Tuning a nanobody against a proline iminopeptidase-family hydrolase

A surface that mixes exposed backbone, greasy side chains and charges poses an awkward chemical problem. A binder has to cover the nonpolar parts while replacing the hydrogen bonds that the polar parts would otherwise make with water. The target here, a proline iminopeptidase-family hydrolase from Sphingobium yanoikuyae, presented such a surface, with a strand bordered by helices and loops. All structures and outcomes below were computed, so better and worse refer to predictions and never to measured affinity.

The target sequence was: MPAHAERPVIFYDQLGCGRADAPDEDDIYTIQRSIEEIDAVRATLGLDRVIMLGHSWGALLAVEYVCQERGRGVDRLILSGAMASVPQVMAGFDRLFATMPNGWGDQIHRLEKAGKTGTPEYAALVQAFYDKHVLRVPPTPEALATLASLSMSPAYRVLNGPNEFTITGRIRDWDRRKDLRAITQKTLITTGEFDEITLDCHETLRDGIAGATHLAVMTGCSHLTMNEQPEQYNHLLRDFMNI

The starting nanobody sequence was: QVQLVESGGGLVQAGDSLRLSCAASGRAIILDFMAWFRQAPGKEREFVAAIRWSDGTTYYADSVRGRFTISKDNAKNTVNLRMNSLKSEDTAIYYCAASGGIPSKRAYKPEYYLYWGQGTQVTVSS

Co-folded model of the target and the binder:
Amino acid sequence: MPAHAERPVIFYDQLGCGRADAPDEDDIYTIQRSIEEIDAVRATLGLDRVIMLGHSWGALLAVEYVCQERGRGVDRLILSGAMASVPQVMAGFDRLFATMPNGWGDQIHRLEKAGKTGTPEYAALVQAFYDKHVLRVPPTPEALATLASLSMSPAYRVLNGPNEFTITGRIRDWDRRKDLRAITQKTLITTGEFDEITLDCHETLRDGIAGATHLAVMTGCSHLTMNEQPEQYNHLLRDFMNI
Amino acid sequence: QVQLVESGGGLVQAGDSLRLSCAASGRAIILDFMAWFRQAPGKEREFVAAIRWSDGTTYYADSVRGRFTISKDNAKNTVNLRMNSLKSEDTAIYYCAASGGIPSKRAYKPEYYLYWGQGTQVTVSS
Repeated sequence: MPAHAERPVIFYDQLGCGRADAPDEDDIYTIQRSIEEIDAVRATLGLDRVIMLGHSWGALLAVEYVCQERGRGVDRLILSGAMASVPQVMAGFDRLFATMPNGWGDQIHRLEKAGKTGTPEYAALVQAFYDKHVLRVPPTPEALATLASLSMSPAYRVLNGPNEFTITGRIRDWDRRKDLRAITQKTLITTGEFDEITLDCHETLRDGIAGATHLAVMTGCSHLTMNEQPEQYNHLLRDFMNI
Repeated sequence: QVQLVESGGGLVQAGDSLRLSCAASGRAIILDFMAWFRQAPGKEREFVAAIRWSDGTTYYADSVRGRFTISKDNAKNTVNLRMNSLKSEDTAIYYCAASGGIPSKRAYKPEYYLYWGQGTQVTVSS
């Protein structure tokens, strides 16, 4: 693809996920360390001009990075499964819990109050939520490896918490909604129709970012849109980048 | 992939009416804004009209307000532009454009639309 070939494409795993090294010391898993890692990667690889894509935690980092005035040479942003505020994300979970069938909300609440989150019954409720709002297709071996790596990651537990909708970690108070005007880049904001990070989180980005924004809601997808409809996800990215 | 196909252009006389249609296919994303822009020879592309799919809100350039009507057809996934009381200055290539979510204050701006049709010629003879 000619337009795509004019810029380096660099992928690296989100903090503490995938094939990235994950030291055991909890103190190193901070938002600020991750921001500094982005600069270190760019400097080491000579990446003066980039299009920056962040998904989920990676979108949090991309927003924070530019809000810290580090976005020099970042020509465009792609914010996938994204937010400007973790408190807003958590409020969206409450609305999604109310939509879950078969008394799901009452059941999970009872188990949490009783301290029974380590039970197969609780795990089944978590999986039912994931099947609807996190990954809506049978996982590929790659997706299974990613999810397994995430659940074993000390970074995930320290920064996020025990599962996707229980955010008790260091990111829980992160909120940049008042600072989005600092983002002047042309920005693609993409999400799945059933994303656990609800549409209002993405609308906040669309309305607050100073650069031209495009909000794309992928039909039938949820949070892991790149796994759910990979061909359509890649075409959306190319359309945004003029490929 | 989202594809937009315009139809309905042609040659008409001043005072006539014409109806343009834009069919959207390839539903990878939920489209929310669809719009018509036009470009006359030697001029910049200019906004004509837009409609927000989710609630039916319409937007019009001042030069066409009261003469043109934008509407949607959910069953056919089409957006229509009915152009009444056509004038010679309406002569242009008319482009259909679409995007997901756009801030509504920015609906007039072509840089906020991801997808574009090839255009259809409208010529108004005096």

Residues were numbered sequentially along each chain, without an antibody numbering scheme. In the starting model, the binder's CDR1 loop lay against one end of the target strand. Binder I29 packed on target A216, V217 and L236, while binder I30 packed on target E193 and V217 and paired its backbone with that of V217. The CDR3 loop covered the rest of the strand and reached the helices carrying target R206, D239 and F240. Each mutant was built on the running best, initially this design, and compared with it. All mutations were in the binder.

The first mutant changed P to A at position 103, in CDR3, and gave a predicted gain. The proline had packed on target R206, whereas alanine only grazed R206 and D207. Elsewhere, binder R106 formed a hydrogen bond to the backbone of target R206 and binder I29 reached target M218, although binder G101 lost its backbone bond with target L215. Removing the rigid proline ring probably let the loop settle differently, which could have been worth more than the lost packing. This mutant became the running best.

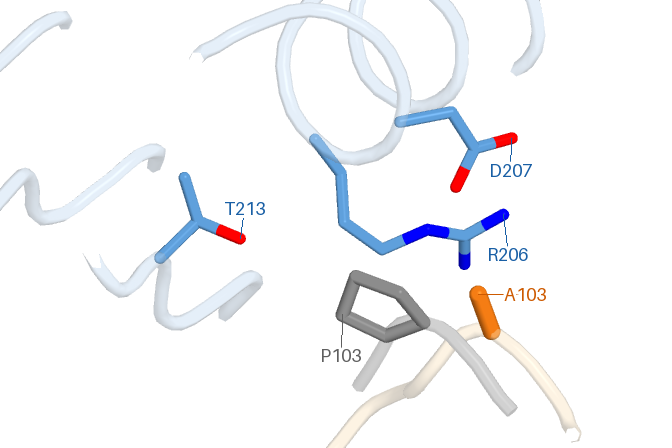
P to A at position 103 near target R206, D207 and T213, with the old side chain in gray, the new one in orange and target residues in blue. Throughout, dashed lines are the polar contacts of just the one model drawn; some don't hold up in repeat predictions, and the text doesn't count them.

Changing L to Y at position 114, also in CDR3, brought a large predicted loss. The leucine had rested against target H214, D239 and I243, between the strand and a helix. With tyrosine, the binder could not be placed reliably on the target. A plausible inference is that this space suited a compact aliphatic side chain and could not take a rigid aromatic ring.

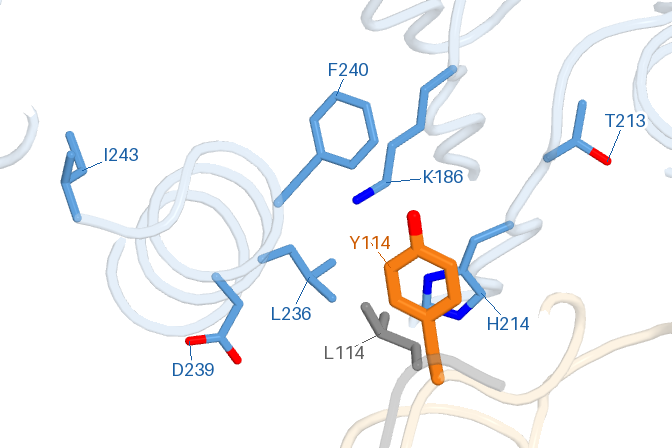
L to Y at position 114, with target residues including H214, L236, D239, F240 and I243.

The next mutant, R to P at position 27 in CDR1, underperformed in silico. The backbone of binder R27 had hydrogen-bonded to target T219, and proline kept no lasting contact. Proline has no amide hydrogen and restricts backbone angles, so it may have disturbed the shape of CDR1 as well as removing that bond.

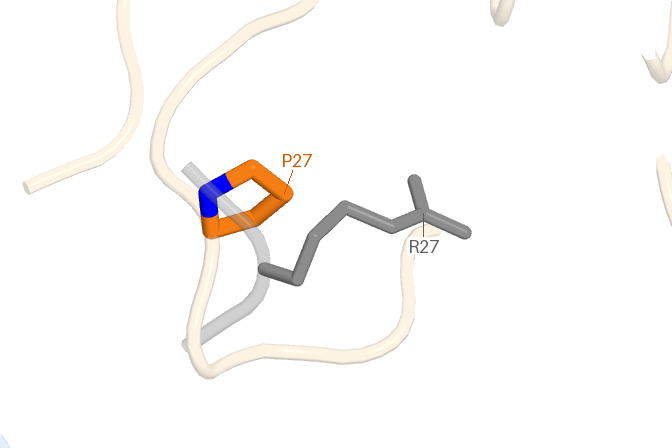
R to P at position 27, with no target residue near enough to be drawn.

With Y to N at position 113 in CDR3, the design was predicted to bind worse. Both side chains only brushed target H214, so the contacts did not explain the loss. The tyrosine may have helped support the loop itself.

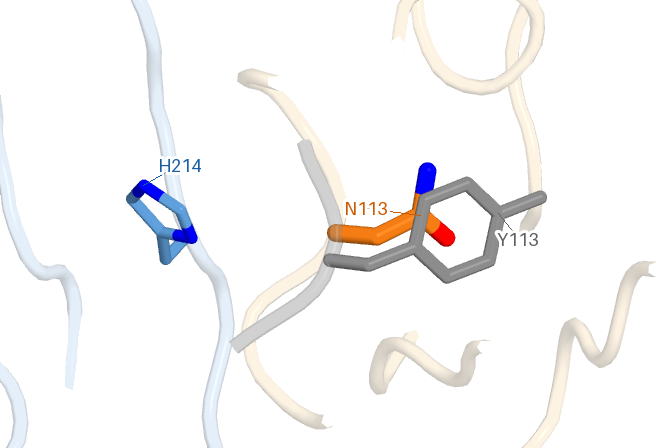
Y to N at position 113, beside target H214.

A CDR3 double mutant, G to S at position 101 and A to V at position 107, scored above the running best. Glycine had been only loosely near target R206 and L215, but serine hydrogen-bonded to R206, a natural pairing for a small hydroxyl side chain and an arginine. Position 107 made no sustained contact in either form. Binder R106 added a bond to the backbone of target D207, binder Y115 bonded to target D239, and binder E111 packed on target A212. Meanwhile, binder R27 and A28 lost their backbone bonds with target T219, which suggested that those bonds were dispensable. Serine offered the more visible explanation, but the two mutations were not tested separately. Both were carried forward.

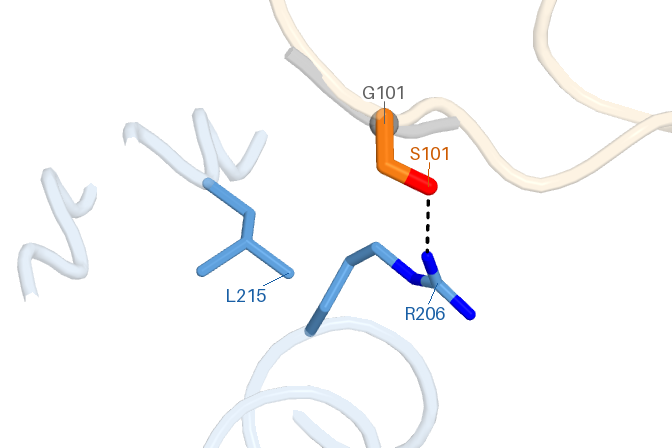
G to S at position 101, with target R206 and L215.

The following mutant combined S to D at position 101, I to L at position 102 and E to D at position 111, and was expected to be a much weaker binder. Aspartate 101 gave up the bond to target R206 and sat close to target E203, where like charges would repel. Leucine 102 lost a faint contact with R206. The shorter acid at 111 kept the backbone bond to target H214 but no longer packed on A212. Binder Y112 and Y115 also lost packing on target T213 and the bond to D239, respectively, although the T219 bonds returned. An acid might have seemed a good partner for R206, but the neighboring glutamate probably worked against it.

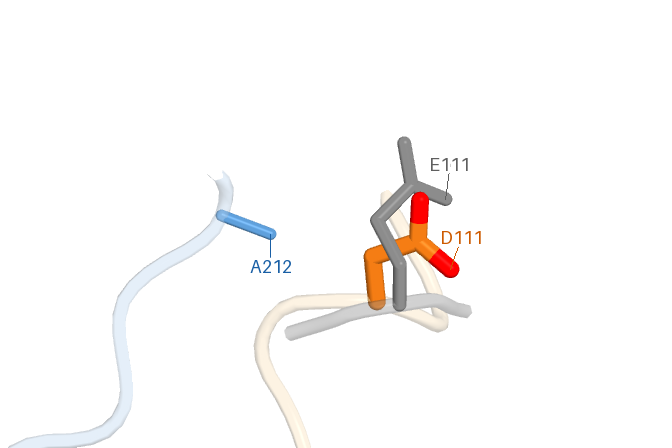
E to D at position 111, near target A212.

Next came Y to Q at position 112, Y to I at position 113 and L to M at position 114, together a predicted loss. Tyrosine 112 had covered target A212 and T213, while glutamine merely skimmed H214. Position 113 stayed peripheral. Methionine 114 packed on target L236, D239 and F240, where leucine had most recently contacted F240 and I243. Binder R106 lost its bond to target D207, and binder A28 regained its bond with T219. The flexible methionine appeared to fit, so losing the ring at 112 was a reasonable suspect, though not an isolated one.

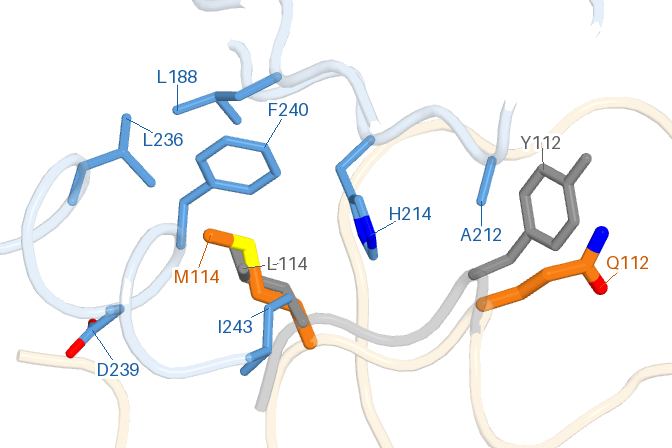
L to M at position 114 and Y to Q at position 112, with target residues including A212, H214, L236, D239, F240 and I243.

Pairing F to Y at position 33, in CDR1, with Y to H at position 112 left the prediction essentially unchanged. Neither residue at 33 engaged the target. Histidine 112 kept the packing on target A212 and hydrogen-bonded to the backbone of T213, apparently serving as both a flat surface and a polar partner. Binder R106 moved from the backbone of target R206 and D207 to that of G211, and binder A28 bonded with target T219. The running best was retained.

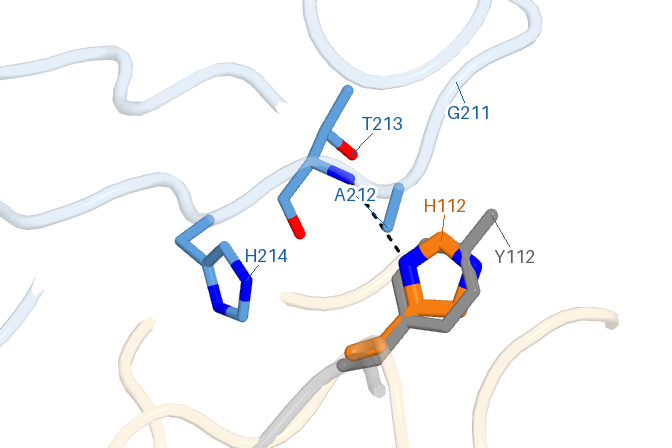
Y to H at position 112, with target G211, A212, T213 and H214.

A mutant with D to E at position 32, in CDR1, and Y to H at position 112 scored about level with the running best. Position 32 stayed out of the interface. The histidine and binder A28 behaved as before, and binder R106 again left target R206 and D207, now bonding to T213 as well as the G211 backbone. Neither mutation was kept, but the two mutants together suggested that histidine could stand in for tyrosine and that R106 had alternative partners.

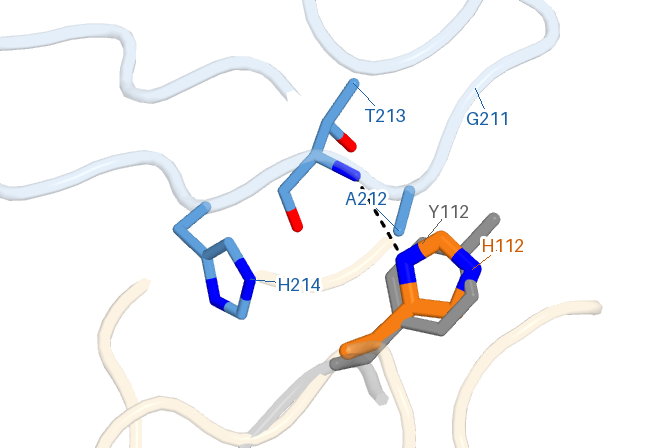
Y to H at position 112 in this mutant, beside target G211, A212, T213 and H214.

Three CDR3 mutations, G to A at position 100, Y to L at position 113 and Y to P at position 115, underperformed badly in silico. No dependable binding pose emerged. Glycine 100 and tyrosine 113 had only skirted target L215 and H214, but tyrosine 115 had both packed on and hydrogen-bonded to target D239. Proline could not supply that bond, and the changes at 100 and 115 might also have strained the loop's backbone.

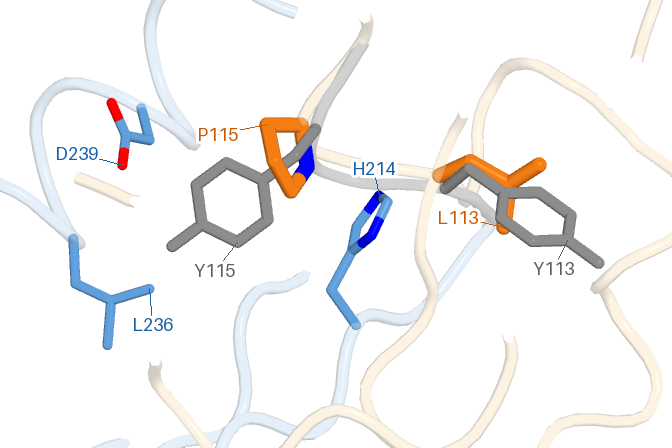
Y to P at position 115 and Y to L at position 113, overlaid on the earlier design's pose, with target H214, L236 and D239.

The combination of R to E at position 106, Y to R at position 113 and L to N at position 114 was predicted to bind far worse. Arginine 106 had bonded to the backbone of target R206 and D207. Glutamate, which cannot donate hydrogen bonds to carbonyl oxygens, made no stable contact, and neither did arginine 113. Asparagine 114 left target F240 and I243 to pack on and bond to H214. Binder E111, Y112 and Y115 also lost interactions. Restored T219 bonds and new packing of binder I102 on target H214 evidently did not compensate for this broad disruption of CDR3.

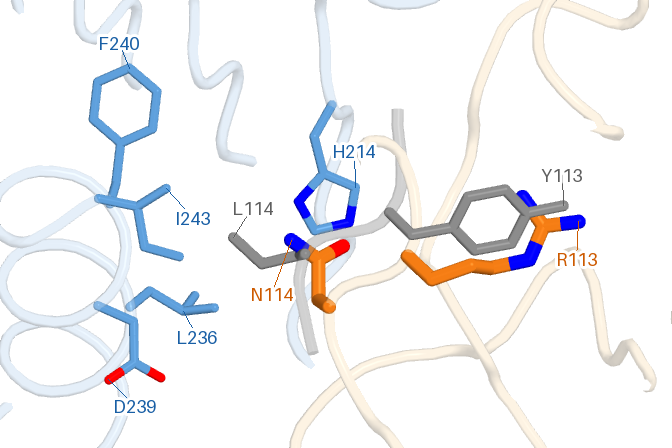
L to N at position 114 and Y to R at position 113, with target H214, L236, D239, F240 and I243.

Reverting A to P at position 103 while changing Y to Q at position 115 produced a large predicted loss. Proline packed on target R206 again, as did binder S101, and the T219 bonds returned. However, binder R106 lost its bonds to the target R206 and D207 backbone, mirroring the first mutant and supporting the idea that proline held it away. Glutamine 115 kept the hydrogen bond to target D239 but lacked the ring's packing. Either mutation, or both, could have been responsible.

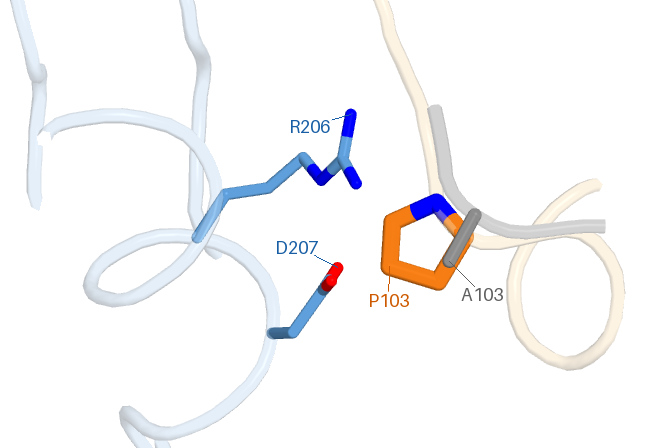
A to P at position 103, next to target R206 and D207.

Another mutant carried S to F at position 101, R to V at position 106 and L to Y at position 114, and it scored far below the running best. Its placement on the target was uncertain. Phenylalanine and valine removed the polar side chains at the binder positions facing target R206 and D207, and tyrosine at 114 had already been costly alone. The result therefore said little about 101 or 106 individually.

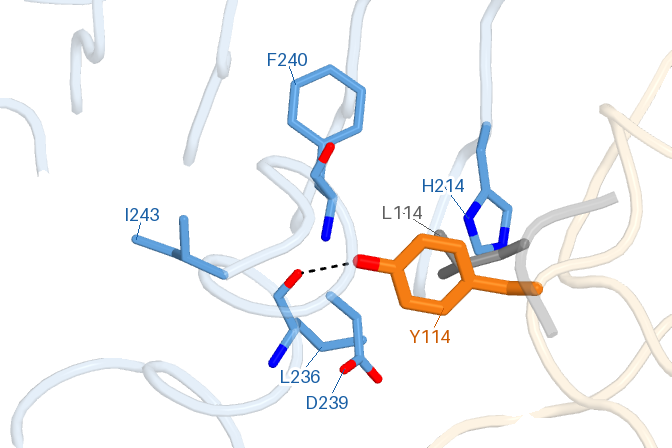
L to Y at position 114, among target H214, L236, D239, F240 and I243.

With I to V at position 30, S to H at position 101 and Y to K at position 112, the design was expected to be a far weaker binder. Again the modelling settled on no trustworthy pose. Valine shortened the side chain that had packed on target E193 and V217, histidine added bulk beside R206, and lysine replaced the ring over A212 and T213 with a flexible, charged chain. Their separate effects could not be distinguished.

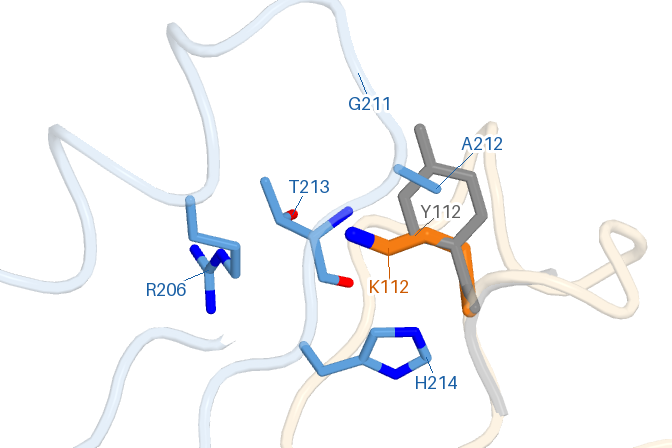
Y to K at position 112, overlaid on the earlier design's pose, with target R206, G211, A212, T213 and H214.

Introducing G to D at position 100, E to R at position 111 and L to F at position 114 led to a large predicted loss. This mutant also lacked a credible pose. Aspartate put a charge near target L215, and arginine reversed the charge at a position that had contacted target A212 and H214. Phenylalanine at 114 fitted the earlier suspicion about aromatic rings there, without proving it.

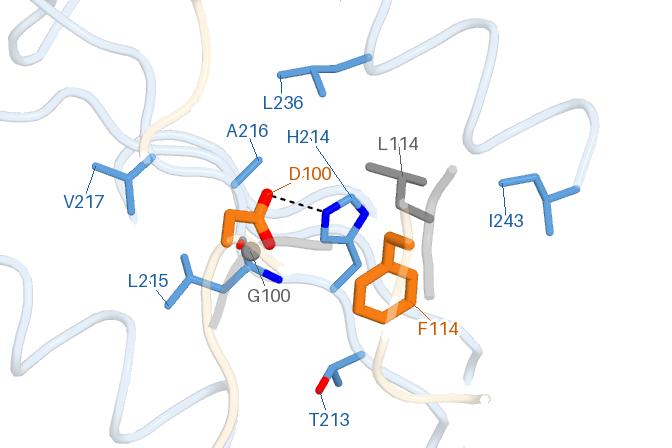
L to F at position 114 and G to D at position 100, with target residues including H214, L215, L236 and I243.

A mutant spanning all three CDRs, with A to S at position 28, W to L at position 53 and S to A at position 99, outperformed the running best in silico. Serine 28 kept the packing on target Q232 and made a backbone bond with T219. Position 53 had no steady contact before or after, and position 99 lost a slight touch on target H214. Since the T219 bond had also appeared with alanine in poorer mutants, the contacts did not clearly explain the gain. All three mutations were kept.

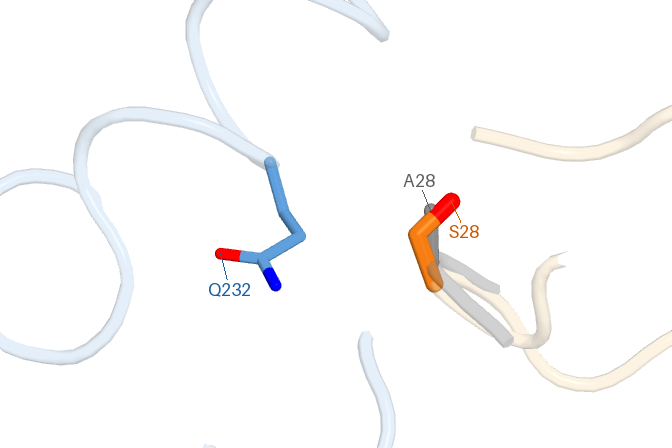
A to S at position 28, beside target Q232.

That mutant was the best design overall, with the sequence: QVQLVESGGGLVQAGDSLRLSCAASGRSIILDFMAWFRQAPGKEREFVAAIRLSDGTTYYADSVRGRFTISKDNAKNTVNLRMNSLKSEDTAIYYCAAAGSIASKRVYKPEYYLYWGQGTQVTVSS

It carried S28, L53, A99, S101, A103 and V107, and was predicted to bind far better than the start, with moderate confidence in the modelled interface. In that model, binder S101 also packed on target L215 and paired with its backbone.

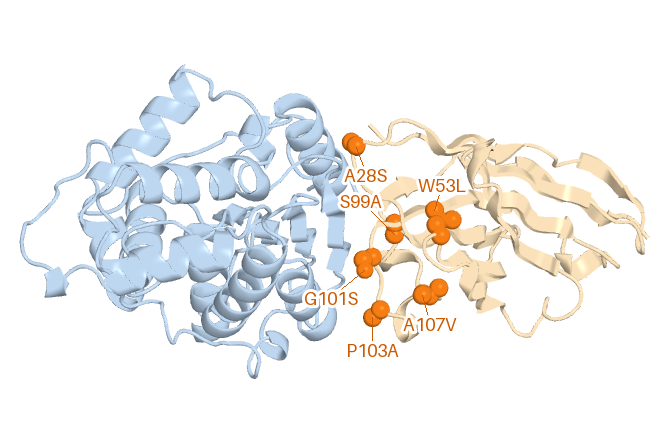
The whole final complex, with the target in pale blue, the binder in pale orange and side chains that differ from the start as orange spheres.

For this target, the predictions favored backbone pairing along the strand, with close packing on either side. In CDR1, binder I29 and I30 supplied aliphatic cover around target A216, V217 and L236, though neither was varied alone. In CDR3, the favored pattern was a small hydroxyl at 101 for target R206, alanine at 103, and arginine at 106 for the target backbone. It continued with glutamate at 111 and a tyrosine or histidine ring at 112 over target A212, tyrosine at 113, leucine at 114 against target F240 and I243, and tyrosine at 115 on target D239. The clearest things to avoid were tyrosine at 114, proline at 27 or 103, and asparagine at 113. Evidence from combined mutations also argued, less firmly, against acidic or bulky residues at 101, replacing G100, reversing the charge at 106 or 111, putting phenylalanine or asparagine at 114, and losing the rings at 112 and 115.